The target is an acyl carrier protein from Streptomyces.

Target sequence: MKAEYGNEADRTAALIEIWREVLGPQHLDEDSDLFEAGGASMHVLEIVGRVSEVMDVNVRLRQIFEYSTPKSLSVFLGASQLQSER

Starting antibody Fv, with heavy (HC) and light (LC) chains each numbered sequentially: VH: QVQLVQSGAEVKKPGASVKVSCRASGYLVIFYRISWVRQAPGQGLEWMGWIHAEEDATDYSQKLQGRVTMTTDTSTNTVYMELRTLQSDDTAVYYCARLIKYVGGSGDHYSLAVWGQGTTVTVSS VL: DVVMTQSPLSLPVTLGQPASISCRSSQSLLDSDGKSYLNWFQQGPGQSPRRLIYKASKRVSGVPDRFSGSGSGTDFTLKISRVEAEDVGVYYCMQNFYEHLTFGGGTKVEIK

The predicted pose of the binder on its target:
Amino acid sequence: MKAEYGNEADRTAALIEIWREVLGPQHLDEDSDLFEAGGASMHVLEIVGRVSEVMDVNVRLRQIFEYSTPKSLSVFLGASQLQSER
Amino acid sequence: QVQLVQSGAEVKKPGASVKVSCRASGYLVIFYRISWVRQAPGQGLEWMGWIHAEEDATDYSQKLQGRVTMTTDTSTNTVYMELRTLQSDDTAVYYCARLIKYVGGSGDHYSLAVWGQGTTVTVSS
Amino acid sequence: DVVMTQSPLSLPVTLGQPASISCRSSQSLLDSDGKSYLNWFQQGPGQSPRRLIYKASKRVSGVPDRFSGSGSGTDFTLKISRVEAEDVGVYYCMQNFYEHLTFGGGTKVEIK
Repeated sequence: MKAEYGNEADRTAALIEIWREVLGPQHLDEDSDLFEAGGASMHVLEIVGRVSEVMDVNVRLRQIFEYSTPKSLSVFLGASQLQSER
Repeated sequence: QVQLVQSGAEVKKPGASVKVSCRASGYLVIFYRISWVRQAPGQGLEWMGWIHAEEDATDYSQKLQGRVTMTTDTSTNTVYMELRTLQSDDTAVYYCARLIKYVGGSGDHYSLAVWGQGTTVTVSS
Repeated sequence: DVVMTQSPLSLPVTLGQPASISCRSSQSLLDSDGKSYLNWFQQGPGQSPRRLIYKASKRVSGVPDRFSGSGSGTDFTLKISRVEAEDVGVYYCMQNFYEHLTFGGGTKVEIK
């Protein structure tokens, strides 16, 4: 994962922007559920691609479904990075 | 578009079983938790339990433990709720709903977000 | 299980006037993150429930700003600043601090 996304706050802010880019203009924050905000399977694929490329991480579809808010995904990515580094 | 589509209305006799289906469209149901909630006529909402197929995990309300079984068919992207030994007070509309995970201080908290349209089950003699 | 108690059970309101619904939890819903894990749902006639508010005060995307939630710990309130005809239905609070989810008994809002 790129160093600029090492802390949770910066990672969460970037994920909120990815949510906005994929879902279009609406009020979104760290707790905005992708599917409640109108997301569908195409949006999941696009988010996987953008998160993987922007943050240089391996993200799979299953993780977007389970961690469907910016904050929950941010916490997951942080925990996964720590396990990978051990 | 993400939707949960449930099977049609059912009429059952006391002592029978019912199996209600909840099919997810737009994504794979095995990757998230589905909860079931029921509502008797003129009554409030009652949580029944949840299933997560990939975790091979279920949890049922204490009231329904032993009578309810939730399963998944991955080939059809469908979750099932089976309620056995039906009684007249099991007459209700049965809803499936997708759980959302929120990360809290002491652990994860789950809320109910995307709901199916409901399935009316009537238990009568 | 956590008991959720709503009041009033029935709330007739005049169009354009405010409405206020209370919910009390038998146990605190406040987590160490400073958030109270309480939700408000709306169910219109013949419809599935729809989530309006989560974490006591946060509106779900697309919910009109005339809906607001407040409270912490055990005492919570849902307010509708100006009731519209489409707001008719039953409102439920639900706690999600504990894994076994529990709902309040409901408050029926109707236009008088």

Every structure and binding verdict here came from computation, not experiment.

The first mutant was HC Val103→Gly + LC Val60→Asp. The HC valine rested on the target's Ser72 and Val75, the LC valine on its Glu36 (residues without a chain label are always the target's). This was a poorer predicted binder than the starting design, which remained the incumbent. Glycine hardly reached the helix, aspartate put negative charge beside Glu36, and HC Gly26 and HC Arg98 lost contacts. Either lost packing or repulsion could have been responsible.

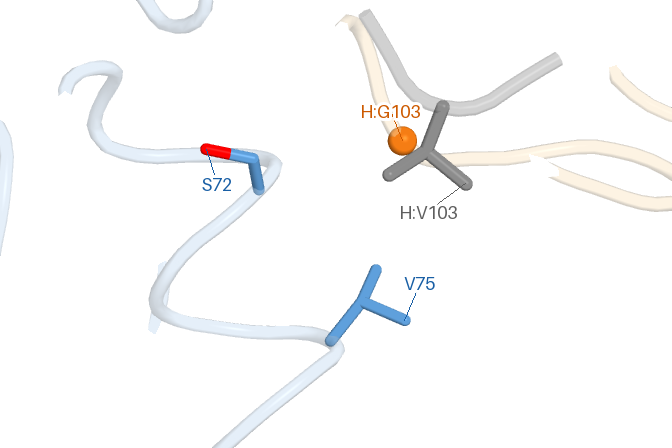
HC Val103→Gly near Ser72 and Val75, with the old side chain gray, the new orange and target residues blue. These views use one predicted model apiece and draw its polar contacts as dashes; the description keeps to bonds found in a majority of the models.

Next came HC Tyr27→Trp + LC Val60→Thr. The tyrosine, in CDR-H1, lay against Phe35 and Phe65, and the valine against Glu36. Predicted binding was about the same, so the incumbent stayed. Tryptophan kept both phenylalanines and added Ala40, Ser41 and Val44, while threonine only grazed Glu36. A gain may have offset a loss, or neither mattered much.

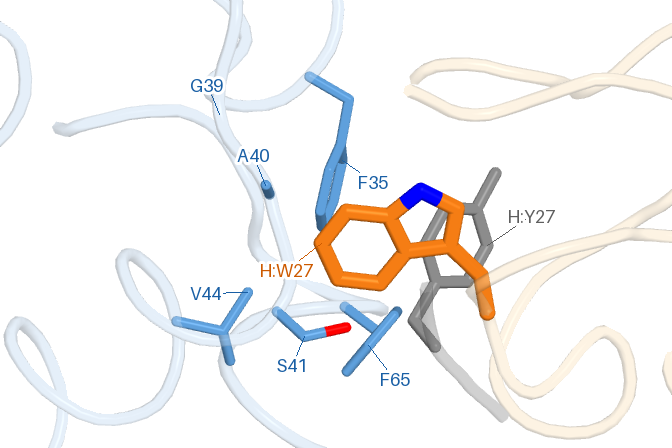
HC Tyr27→Trp among Phe35, Ala40, Ser41, Val44 and Phe65.

HC Glu54→Tyr + HC Arg98→Lys replaced charged residues. The glutamate formed a salt bridge with Arg62. The arginine bridged to Asp33, leaned on Phe35 and hydrogen-bonded to Ser68 and the Phe65 backbone. The mutant was predicted to bind worse and was dropped. Tyrosine merely lay against Arg62, and lysine kept only Phe35. Lysine preserves the charge but lacks arginine's flat, branched array of hydrogen-bond donors, a plausible cost here.

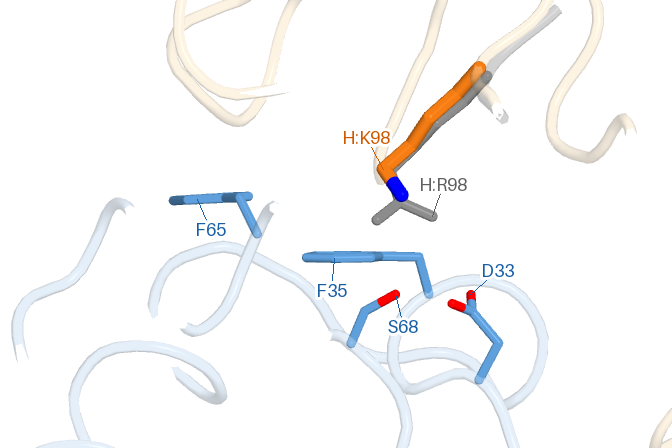
HC Arg98→Lys with Asp33, Phe35, Phe65 and Ser68.

HC Tyr102→Arg changed a CDR-H3 ring that sat against Asp31. Alone, it made a far poorer predicted binder. The model could not place the complex reliably, so there were no new contacts to interpret. Offering a positive charge to a nearby aspartate apparently did not make up for the ring.

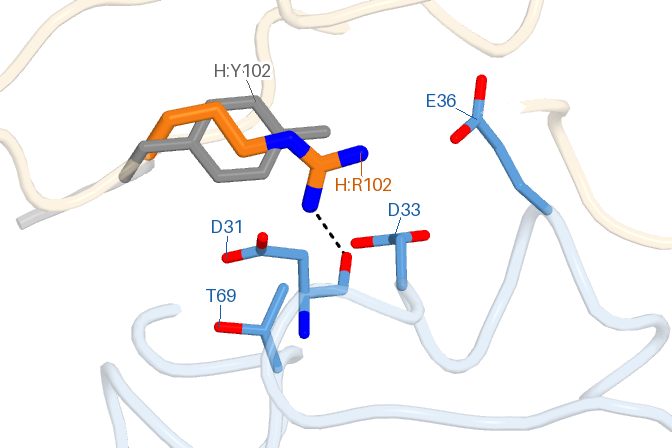
HC Tyr102→Arg near Asp31, Asp33, Glu36 and Thr69.

In HC Ile100→Asn + HC Lys101→Val, the original isoleucine touched Asp33, and the lysine paired with Glu66 while lying along Tyr67. Predicted binding was far worse, and again no trustworthy pose emerged. Losing a hydrophobic side chain and a salt bridge together may have unseated the loop, but their shares cannot be separated.

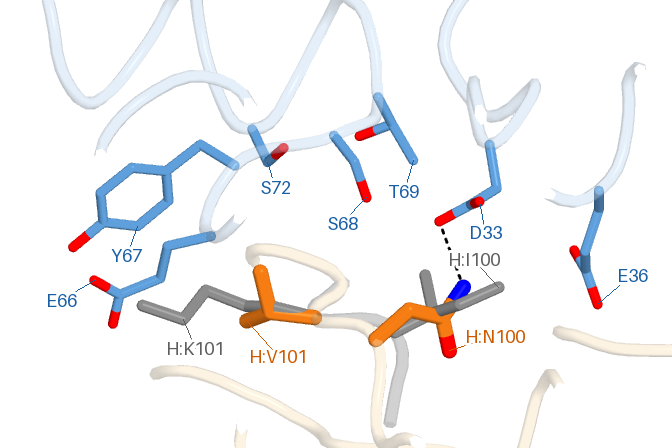
HC Ile100→Asn + HC Lys101→Val near Asp33, Glu66 and Tyr67.

Then came HC Phe31→Trp + LC Lys58→Arg. The phenylalanine contacted Arg62 and Phe65, and the lysine formed salt bridges with Asp29 and Asp31. This was a comparable predicted binder, leaving the incumbent in place. Tryptophan extended to Leu61, while arginine paired with Asp31 alone. Both sites seemed to tolerate a larger residue of similar chemistry.

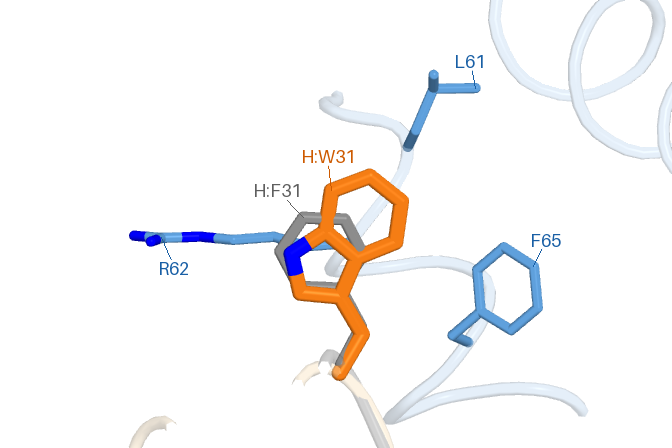
HC Phe31→Trp beside Leu61, Arg62 and Phe65.

HC Phe31→Pro took that same ring away from Arg62 and Phe65. The mutant was predicted to bind better and became the incumbent. Proline made no lasting contact with the target, but HC Leu28 now nestled against Ser41 and Leu45. Because proline restricts the backbone, the benefit probably came indirectly, through a repositioned CDR-H1.

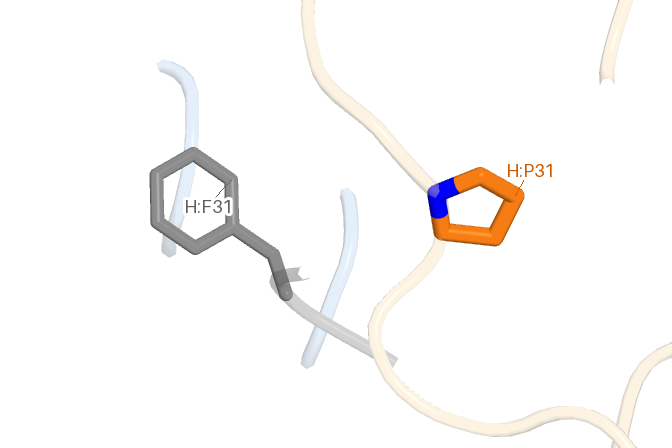
HC Phe31→Pro, with the old binder overlaid on the new pose and no target residue near enough to draw.

On that background came HC Gly26→Phe + HC Val103→Phe. In the starting design, the glycine's backbone had hydrogen-bonded to Ser41, and the valine met Ser72 and Val75. A poorer predicted binder resulted, and it was set aside. HC Phe26 lay on Ser41, Val44 and Phe65 without those hydrogen bonds, and HC Leu28 no longer leaned on Ser41. HC Phe103 found no new partners. Added bulk may have disturbed CDR-H1, though either change could have contributed.

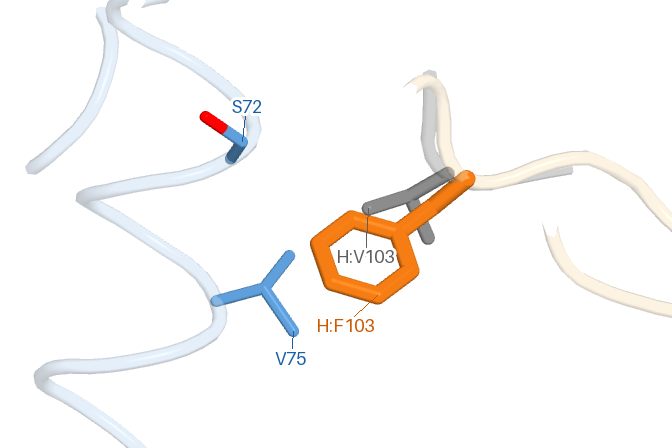
HC Val103→Phe against Ser72 and Val75.

HC Leu28→Val + HC Tyr32→Glu altered CDR-H1 again. The leucine touched Ser41, Leu45 and Leu61, with a backbone hydrogen bond to Ser41, and the tyrosine touched Arg62, Phe65 and Glu66. The prediction was essentially unchanged, and the incumbent held. Valine contacted Phe65 instead. Glutamate gained a salt bridge to Arg62 but also sat near Glu66, so attraction and repulsion may have cancelled.

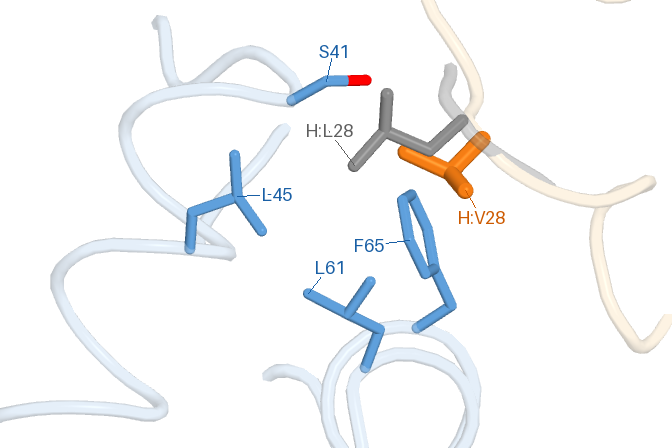
HC Leu28→Val with Ser41, Leu45, Leu61 and Phe65.

HC Leu28→Tyr + HC Tyr102→Arg combined a change at that leucine, by Ser41, Leu45 and Leu61, with one at the ring on Asp31. It was predicted to bind far worse. The new tyrosine met Leu61 and Phe65, and arginine lay against Asp31 and hydrogen-bonded to its backbone, without a salt bridge. Contacts gained elsewhere did not rescue it. Given its earlier result alone, the arginine was the likelier cause.

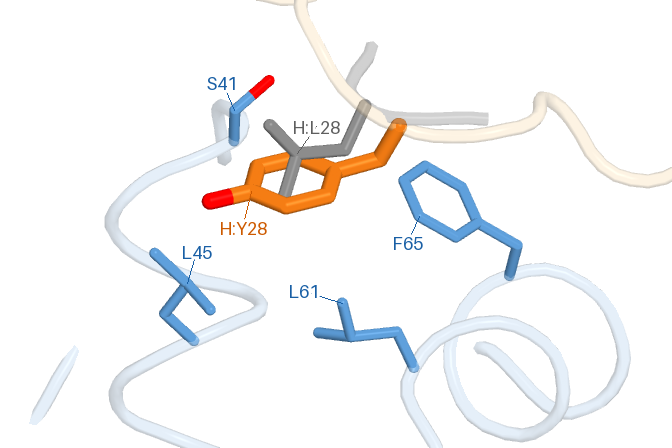
HC Leu28→Tyr with Ser41, Leu45, Leu61 and Phe65.

The next mutant was HC Asp108→Tyr + LC Ser61→Asp. The aspartate had no consistent target contact, while the serine hydrogen-bonded to Gln26 and the His27 backbone. This was a better predicted binder, and both changes entered the incumbent. The new tyrosine brushed Tyr67, and the new aspartate only skimmed Gln26 and His27. Meanwhile HC Lys101 settled against Glu66 and HC Val103 reached Lys71, although HC Leu28 left Leu45. CDR-H3 may have seated more snugly, but neither change was tested alone.

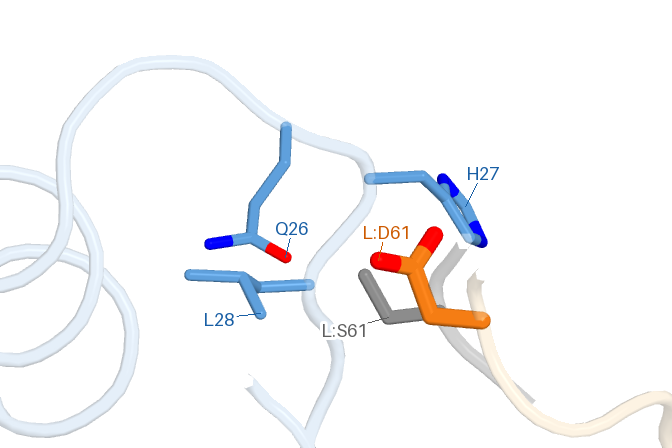
LC Ser61→Asp near the target's Gln26, His27 and Leu28.

HC Pro31→Phe + HC Tyr32→Ser followed. In the incumbent, the proline just grazed Phe65 and the tyrosine had no stable partner. Predicted binding improved, making this the new incumbent. The restored phenylalanine lay on Arg62 and Phe65, with serine lightly touching Phe65. HC Gly26 regained its hydrogen bonds to Ser41 and HC Tyr27 returned to Phe35, while HC Arg33 and HC His52 let go of Glu66. Since proline had earlier beaten phenylalanine, the ring's value probably depended on context, perhaps on having a smaller neighbor.

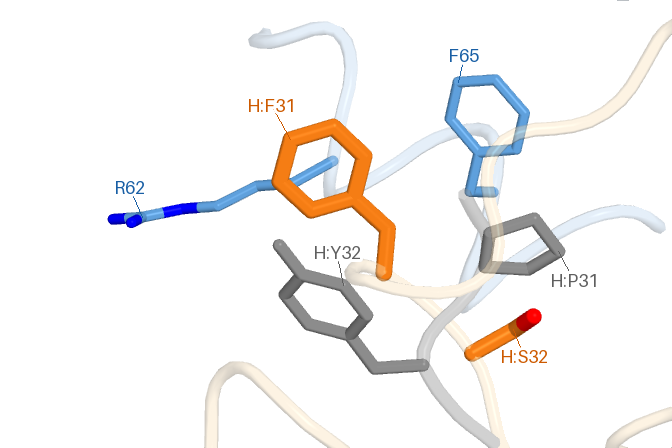
HC Pro31→Phe + HC Tyr32→Ser beside Arg62 and Phe65.

LC Tyr54→His changed a framework residue resting on Asp31. The mutant was predicted to bind about equally well and was not adopted. Histidine kept the contact, suggesting that a smaller ring sufficed, and a few new HC contacts brought no clear benefit.

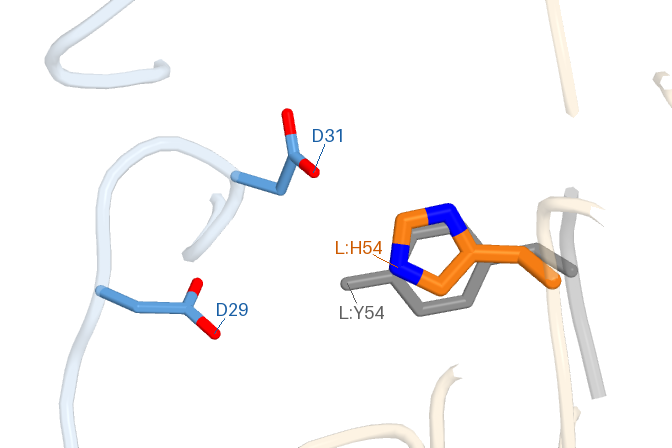
LC Tyr54→His near Asp29 and Asp31.

HC Tyr102→Asp returned to the CDR-H3 ring against Asp31. It gave a far poorer predicted binder. The aspartate sat close to the like charge of Asp31, probably adding repulsion to lost packing. HC Ile100 and HC Ala113 gained contact with Glu36, without compensating.

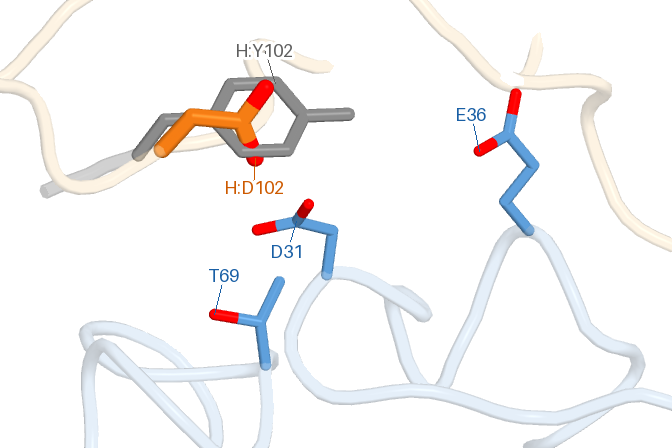
HC Tyr102→Asp near Asp31, Glu36 and Thr69.

In HC Tyr27→Leu + HC Glu54→Lys, the outgoing tyrosine contacted Phe35 and Phe65, with a backbone hydrogen bond to Ser41, and the glutamate paired with Arg62. Predicted binding stayed about level, and the incumbent was retained. Leucine made only glancing contacts and lysine none that persisted, while HC Arg98 regained the Phe65 backbone and HC Ala113 touched Glu36. The contacts do not fully explain this tolerance. Still, the Arg62 salt bridge looked dispensable, pointing to HC Arg98→Lys as the costlier part of that earlier pair.

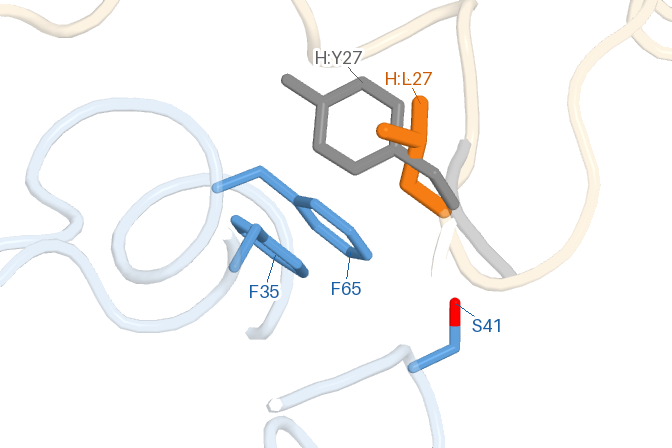
HC Tyr27→Leu with Phe35, Ser41 and Phe65.

HC Tyr102→Asn put a neutral amide in place of the ring on Asp31. It was predicted to bind worse and was not kept. Asparagine scarcely reached Asp31 or Thr69, and HC Tyr108 lost Tyr67, despite gains elsewhere. The penalty was milder than with either charged replacement, suggesting that this site valued the ring's packing and also tolerated charge poorly.

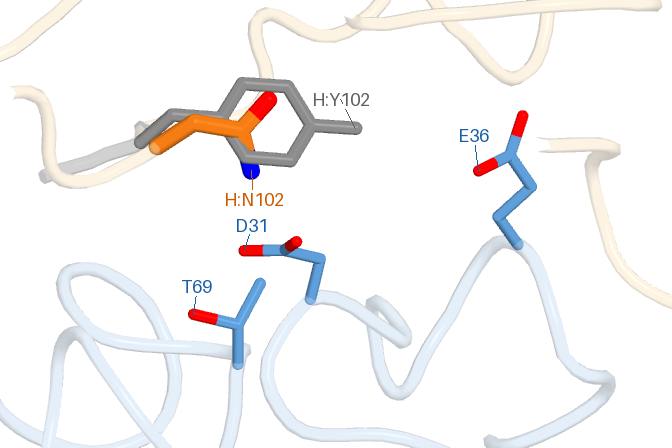
HC Tyr102→Asn near Asp31, Glu36 and Thr69.

The best design overall was therefore the incumbent carrying HC Tyr32→Ser + HC Asp108→Tyr + LC Ser61→Asp, with HC Phe31 back as it began. It was a far better predicted binder than the start, with a confidently modelled interface.

Final sequence: VH: QVQLVQSGAEVKKPGASVKVSCRASGYLVIFSRISWVRQAPGQGLEWMGWIHAEEDATDYSQKLQGRVTMTTDTSTNTVYMELRTLQSDDTAVYYCARLIKYVGGSGYHYSLAVWGQGTTVTVSS VL: DVVMTQSPLSLPVTLGQPASISCRSSQSLLDSDGKSYLNWFQQGPGQSPRRLIYKASKRVDGVPDRFSGSGSGTDFTLKISRVEAEDVGVYYCMQNFYEHLTFGGGTKVEIK

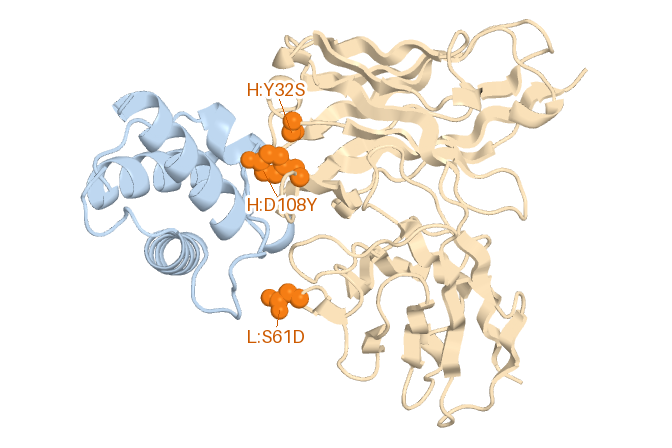
The final complex, with the target pale blue, the binder pale orange and side chains differing from the start as orange spheres.

For this target, the predictions favored preserving the core of CDR-H3, most clearly tyrosine at HC 102 against Asp31. With less certainty, because they changed in pairs, they favored arginine at HC 98 for Asp33, Phe35 and Ser68, hydrophobic HC Ile100, positive HC Lys101 for Glu66 and Tyr67, and compact HC Val103 by Ser72 and Val75.

Around that core, the best model used CDR-H1 rings to cover Phe35 and Phe65, though these were more replaceable, and HC Gly26 to hydrogen-bond with Ser41. Positive LC Arg51, LC Lys55 and LC Lys58 met the acidic Glu36, Asp31 and Asp29. A small residue at HC 32, tyrosine at HC 108 and aspartate at LC 61 were each favored only within a pair.

The predictions argued most strongly against charged replacements at HC 102 and against replacing HC Ile100 and HC Lys101 together. More tentatively, they discouraged bulk at HC 26, glycine or phenylalanine at HC 103, and an acid at LC 60 facing Glu36.